# Fitting a minibinder to a YecA family protein

How do you hold on to a surface that is both greasy and acidic? Our target, a YecA family protein from Pseudoalteromonas, mixes hydrophobic side chains with glutamates and aspartates across its helices and loops. A binder has to cover the former without stranding charges away from water.

Here is the target: MQQLHLTSDEKQALAAWLTSPELVGKAMPFAQLEGYLFALICAPAPLEMDVWVKQVIGEDISVLSEDQLFALMALHNEMSEQVFETGFVLPSYLKTLAGQCIEDQTQGDGQLWCLGFALGAIDYVSDILKSGQLDQQLNESFTLAFNCLSVLAQPEQIASNAKQLSMPDDVYLTNMISLMPDFALGFAELVEMAALQSGLFDQDGWE

And here is our starting 76-residue minibinder: MKKYTKEELKKIIEELKENKDEVIEKYFPTKEDRFALIRLLFRLGKYAKIKGDEEGKKIIKELFLILFDYFKKKKK

A model of the two together, with the target as the first chain:
């Protein structure tokens, strides 16, 4: 019996479509889409489908065929099952970055993933932190988790952050990348705890 | 948008299992109808996950599987 998951060929087709002439320069590349969906799935409140689909493709949802919309939905569902049920595992292009030189680490699919994650998470992370309601330990963990999972989104800040910790740039970045699997695995729970302490988010249920 | 109970969704699942092409083409003949169904299922699925509603999650997953199989078969 087939799961609601895209095959590898279907994921490759989706990736090619996102960089097709109709969408290139408007849509997120596939690695950026993966980071973006992860952030949305972990979010304390749902973002409407029309809104996030438009951010992904750079066009109104109505331009999609049913196949194209369903492909995005299947990818979202597969990742949601990983985050909430089976255990989220980072894409291989992030797991292989540790120990590479900074130039290789700060370019490519890893950077795109971090850009997508930052785009999807920054608003709710900022709102939660601005609440001023988190206890110190949760505030530090939540902030570190966001900084870790978005570390490649602002490669220009790596040197300044490393200096604050009195370590070389490559050691700092290697340490942050090595922490990404654990922070990615726990991020949804951190957001849930942080959102509860913040007092900012309530949700209606099934009607 | 029409609200559905879990019992109504289970009944729809049974009809789709027997005659999914006919049911989809009869009740959701346009692209707009099918997109509205997909939007509804996405919203209900997200709420079921947020609330920890295990029965709701199973119902929505089964409906998505039926639709996924339908759209997959229409692809070459």
């Amino acid at each position: 019996m087939q799961q609601l998951h895209l095959t590898s060929d279907e994921k490759q087709a989706l990736a090619a479509w996102l960089t097709s002439p109709e969408l290139v320069g408007k849509a997120m590349p596939f690695a950026q889409l993966e980071g973006y969906l992860f952030a949305l799935i972990c979010a304390p409140a749902p973002l409407e489908m029309d809104v996030w689909v438009k951010q992904v493709i750079g066009e109104d949802i109505s331009v999609l065929s049913e196949d194209q919309l369903f492909a995005l939905m299947a990818l979202h569902n597969e990742m949601s099952e990983q985050v909430f049920e089976t255990g989220f595992v980072l894409p291989s292009y992030l797991k292989t970055l540790a120990g590479q030189c900074i130039e290789d680490q700060t370019q490519g699919d890893g950077q795109l993933w971090c850009l997508g994650f930052a785009l999807g998470a920054i608003d709710y992370v900022s709102d939660i932190l601005k609440s001023g309601q988190l206890d110190q330990q949760l505030n530090e963990s939540f902030t570190l988790a966001f900084n870790c999972l978005s570390v490649l989104a602002q490669p220009e800040q790596i040197a300044s952050n490393a200096k604050q910790l009195s370590m070389p740039d490559d050691v700092y970045l290697t340490n942050m990348i090595s922490l990404m699997p654990d922070f990615a695995l726990g991020f949804a729970e951190l957001v849930e705890m942080a959102a509860l302490q913040s007092g900012l988010f309530d949700q209606d249920g099934w009607e | 948008m029409k609200k559905y109970t879990k019992e109504e969704l289970k009944k729809i699942i049974e009809e789709l299992k027997e005659n999914k092409d006919e049911v989809i083409e009869k009740y959701f003949p346009t692209k707009e109808d099918r997109f509205a169904l997909i939007r509804l299922l996405f919203r209900l699925g997200k709420y079921a996950k947020i609330k920890g509603d295990e029965e709701g999650k199973k119902i929505i997953k089964e409906l998505f599987l039926i639709l996924f199989d339908y759209f997959k078969k229409k692809k070459k």

All the structures are predicted, and every verdict on binding is computed from them rather than measured. The starting design has no reliable pose on the target, and it serves as the running best until a variant beats it.

## K49->L and K51->L

Replacing these lysines in the binder's third helix with leucines is expected to reduce affinity. The pair trades charge for grease, but the pose is uncertain before and after, so contacts cannot tell us why.

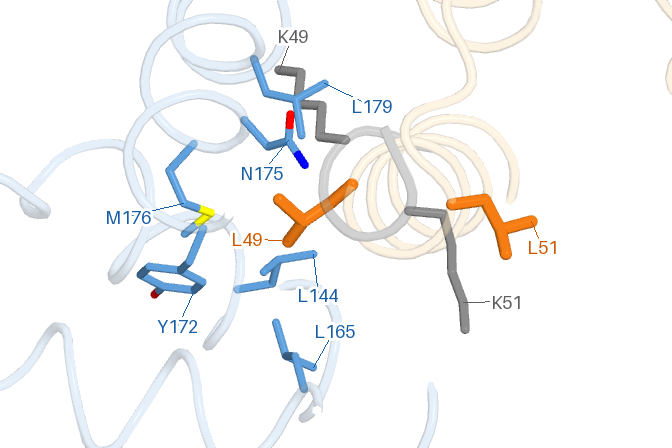
K49->L and K51->L near target L144, Y172 and M176, with the old binder laid onto the new pose; old side chains are gray, new ones orange and target residues blue. Here and below, any dashes link polar atoms that lie close in one sampled model; the text counts only contacts that most of the models share.

## I38->N

Also in helix 3, I38->N is expected to weaken binding. A hydrophobic side chain becomes a polar amide, though we still have no trustworthy pose in which to interpret that.

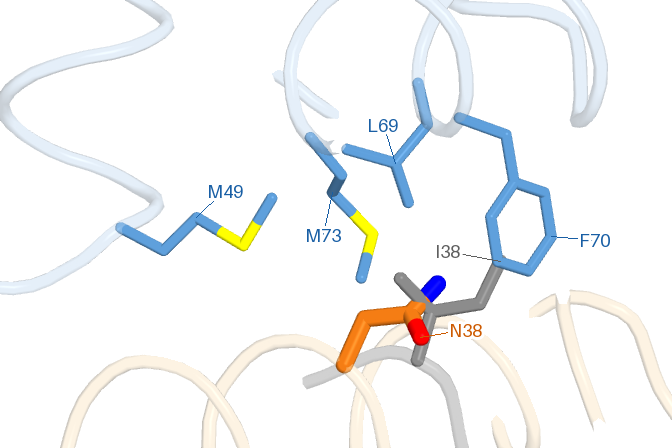
I38->N with target M49, L69, F70 and M73.

## F71->Y

In helix 4, F71->Y is expected to enhance affinity, and it becomes the running best. Now we have a credible pose. The tyrosine lies against target E66 and F70 and hydrogen-bonds to E66. Its added hydroxyl plausibly helps fix the binder in place, while the ring covers nonpolar surface.

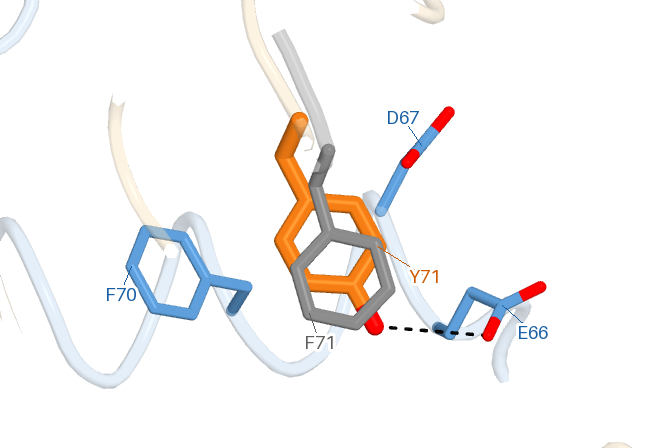
F71->Y with target E66, D67 and F70.

## F42->N and I60->T

With F42->N in helix 3 and I60->T in helix 4, expected affinity is about unchanged, so we keep the running best. Binder F42 rests on target M49, W52, M73 and H76; the asparagine keeps only M49. The threonine reaches target W206, where the isoleucine had no consistent partner. Binder Y47 also gains a hydrogen bond to target Q203, and binder K61 a salt bridge to target E81. Gains and losses may cancel.

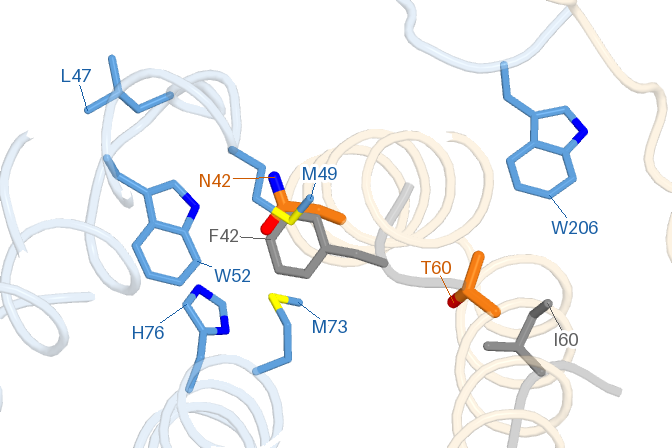
F42->N and I60->T with target M49, W52, M73, H76 and W206.

## F35->L and L41->E

Together, these helix 3 mutations are expected to reduce affinity. In the running best, F35 spreads across target I61, L64, S65, E66 and L69, and L41 touches target M73. In the variant, the pose becomes unreliable. Either a smaller side chain or a new charge beside methionine could be responsible.

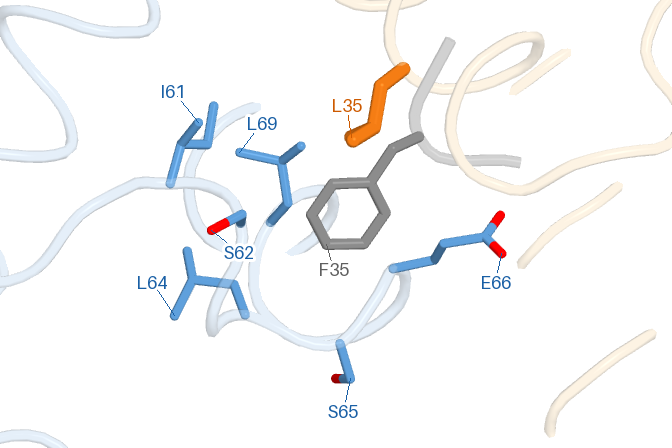
F35->L with target I61, L64, S65, E66 and L69.

## F35->V and I38->V

For this pair of valines in helix 3, we expect a large reduction in affinity. Binder I38 normally sits on target L69 and F70, next to the patch under binder F35. Shrinking both leaves no dependable pose, perhaps because too little side chain remains to cover that surface.

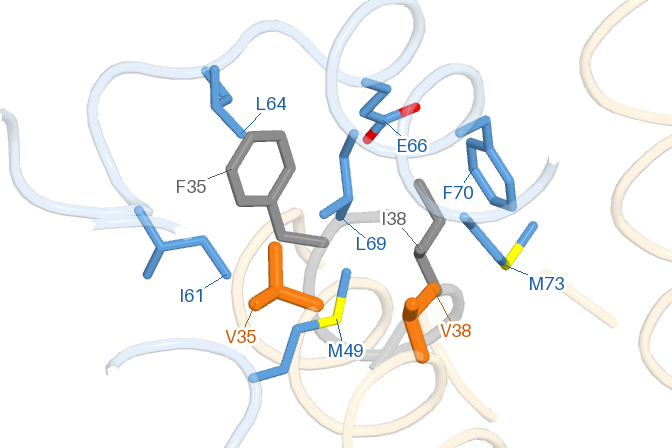
F35->V and I38->V with target M49, I61, L64, L69 and F70.

## F64->L

Expected affinity falls with F64->L in helix 4. The phenylalanine spans target L4, F70, M73, A74 and N77, and with leucine the pose is no longer secure. In this setting, leucine seems a poor substitute for the ring.

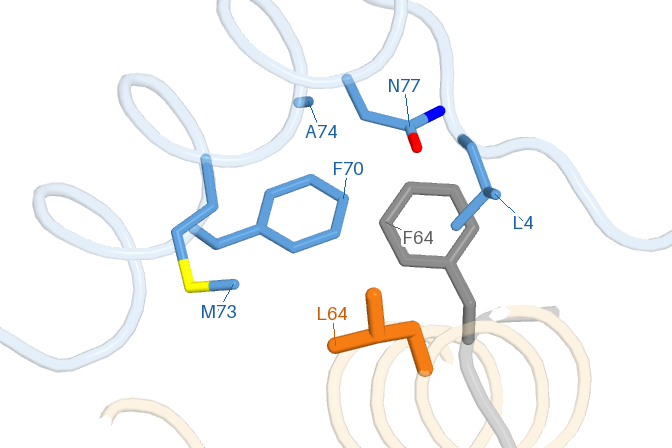
F64->L with target L4, F70, M73, A74 and N77.

## F42->S and F64->I

Combining F42->S in helix 3 with F64->I in helix 4 leaves expected affinity much the same, and neither is kept. The serine only grazes the phenylalanine's old partners, while the isoleucine retains target L4, M73 and N77. New contacts appear, including a salt bridge from binder K61 to target E85. So position 64 need not always be aromatic, although the contacts do not explain why this pair is tolerated when leucine alone is not.

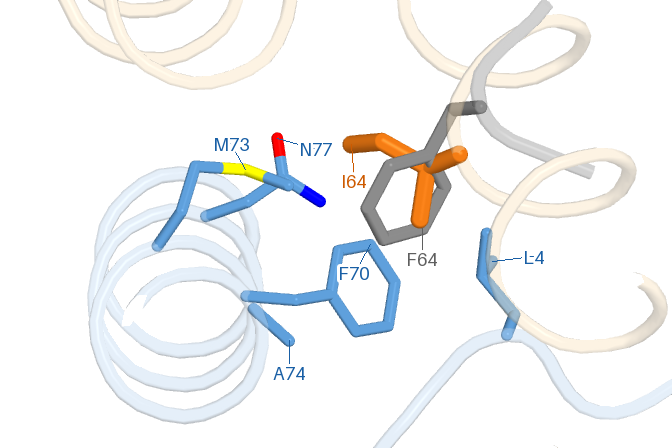
F64->I with target L4, F70, M73, A74 and N77.

## Y71->L

Putting leucine at this helix 4 position is expected to reduce affinity. It offers neither the ring that meets target F70 nor the hydroxyl that bonds to target E66, and the pose becomes doubtful. Since phenylalanine also fares worse than tyrosine, hydrophobicity alone appears insufficient here.

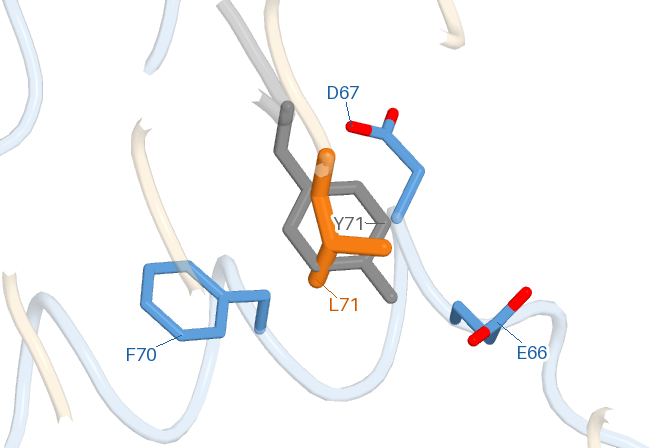
Y71->L with target E66, D67 and F70.

## L41->A

Trimming L41 to alanine in helix 3 is expected to lower affinity. Its contact with target M73 disappears. Despite some gains elsewhere, binder F42 loses target W52, and binder F64 loses target F70 and A74. The leucine may help seat its neighbours.

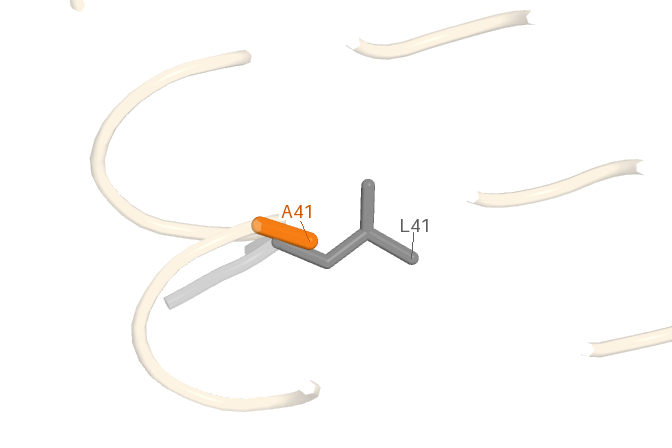
L41->A, with the old binder laid onto the new pose and no target residue close enough to draw.

## F42->N and I50->L

These two helix 3 mutations are expected to enhance affinity greatly, and both enter the running best. This time the asparagine keeps target M49, W52 and M73 and hydrogen-bonds to W52. Where binder I50 only brushed target P46, the leucine settles against target P44 and A45. Binder Y4 also gains a backbone hydrogen bond to target W206.

Remember that F42->N with I60->T made little predicted difference. The leucine may fit the loop better and help position the asparagine, but neither mutation is tested alone.

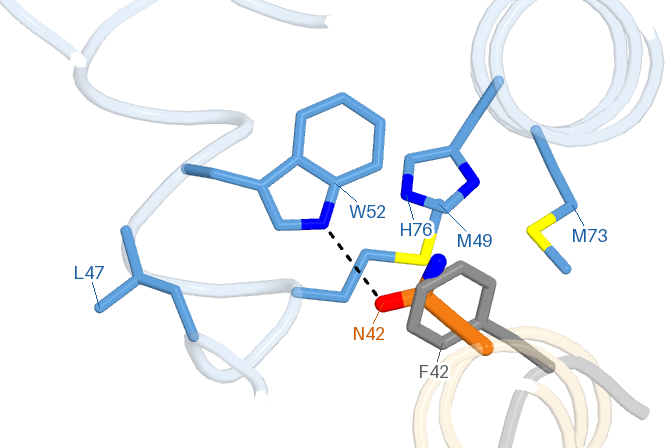
F42->N with target L47, M49, W52, M73 and H76.

## L50->R

Arginine at this helix 3 position is expected to reduce affinity sharply. It still touches target P44, even hydrogen-bonding to its backbone, but loses target A45. Other contacts rearrange: binder Y4 loses its bond to target W206, and binder N42 its packing against target W52. A long, charged side chain probably fits this nonpolar stretch of loop badly, whatever new bonds form.

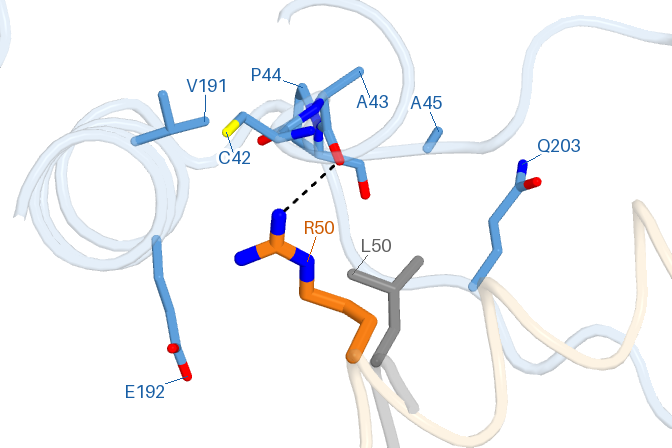
L50->R with target A43, P44, A45 and Q203.

## Y47->L

Still in helix 3, Y47->L is expected to enhance affinity and joins the running best. The tyrosine touches target P46, Q203 and D204; the leucine touches only P46. Lost contacts do not explain a gain, though a compact hydrophobe may suit the proline without crowding the polar tail.

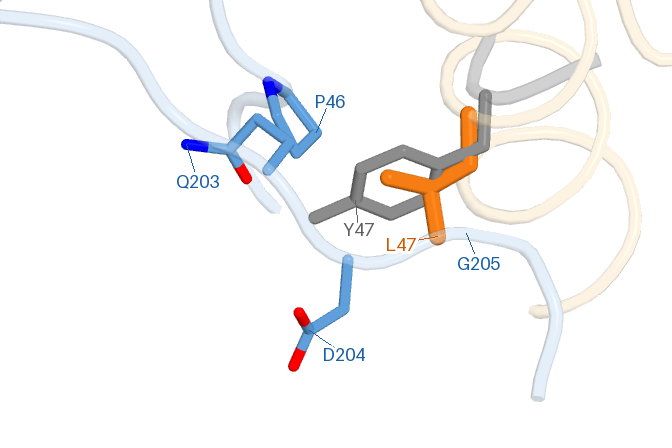
Y47->L with target P46, Q203, D204 and G205.

## R39->G and K61->R

Pairing R39->G in helix 3 with K61->R in helix 4 has little expected effect on affinity, and the running best stands. Glycine gives up the salt bridge to target D50. At binder position 61, the salt bridge shifts from target E85 to E81, and the packing from target M1 to L4. The D50 bridge seems dispensable, at least in this combination.

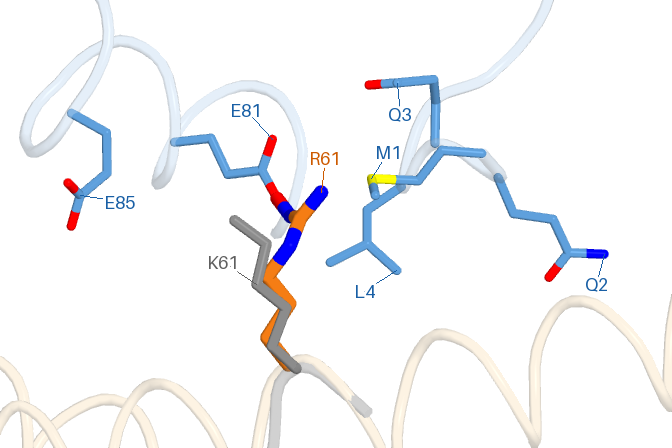
K61->R with target M1, L4, E81 and E85.

## K31->N and F35->R

A steep fall in affinity is expected from this helix 3 pair. Beforehand, binder K31 hydrogen-bonds to the backbone of target L64, and binder F35 covers the patch around target I61 and L69. Afterwards, no pose is convincing. Arginine may be unwelcome on that greasy patch, but the lost lysine could matter too.

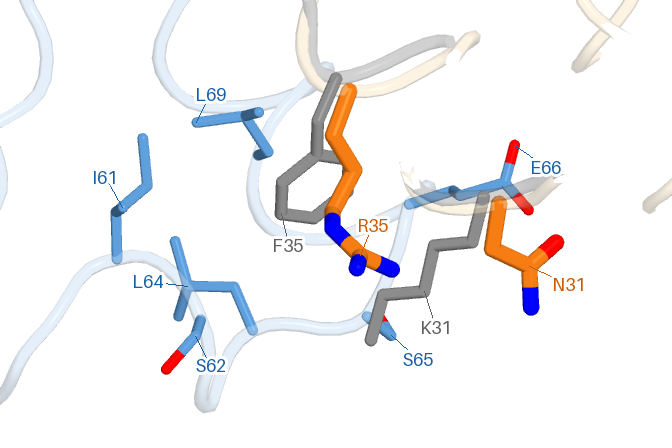
K31->N and F35->R with target I61, L64, E66 and L69, the variant laid onto the earlier design's pose.

## K74->R and K75->N

At the end of helix 4, these mutations are expected to enhance affinity, and we carry both forward. Arginine preserves the lysine's salt bridge to target E66, while asparagine largely withdraws from target D67. Arginine's flat, charged group may pair better with the glutamate, but the contacts do not settle which mutation helps.

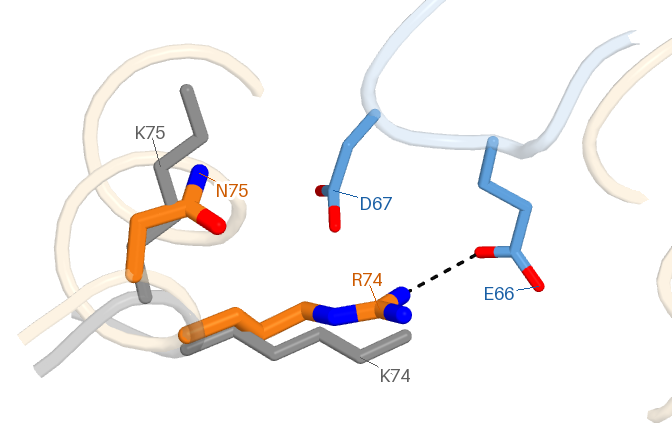
K74->R and K75->N with target E66 and D67.

## I60->T

On its own, this helix 4 mutation is expected to reduce affinity, so isoleucine stays. Both side chains touch target W206, but threonine offers the tryptophan less nonpolar surface. Binder N42 also loses its packing against target W52, while gaining a bond to the backbone of target L47. The earlier, neutral pairing with F42->N came on a different background, where the isoleucine had no stable contact to lose.

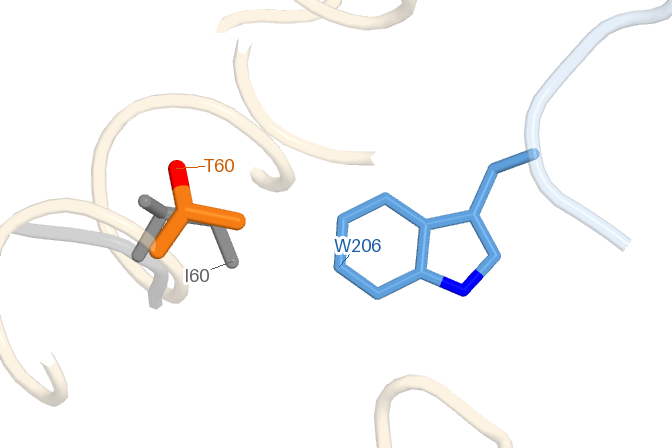
I60->T with target W206.

## What this target asks of a binder

The best design overall carries F42->N, Y47->L, I50->L, F71->Y, K74->R and K75->N. Its modelled interface is confident, and its expected affinity is far above that of the start.

Here is its sequence: MKKYTKEELKKIIEELKENKDEVIEKYFPTKEDRFALIRLLNRLGKLAKLKGDEEGKKIIKELFLILFDYYKKRNK

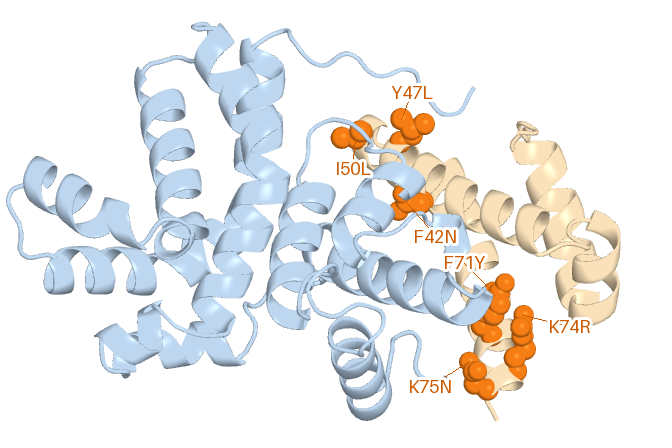
The whole final complex, with the target pale blue, the binder pale orange and side chains that differ from the start as orange spheres.

The predictions favor a hydrophobic centre built from binder helices 3 and 4. Binder F35, I38 and F64 cover the region around target L69, F70 and M73, with binder L41 apparently in support. Leucines at binder positions 47 and 50 suit the target's P44 to P46 loop, and binder I60 suits target W206.

Polar groups are favored where they have a specific partner. Binder Y71 and R74 both engage target E66, and binder N42 bonds to target W52 in the design that also carries L50.

The predictions argue against arginine at binder position 50, leucine at 64 or 71, and smaller or more polar residues at 38, 41 and 60. Every variant that replaces binder F35 also fares worse, though each carries a second mutation. And more contacts need not mean higher predicted affinity: at position 47, the favored side chain touches less of the target.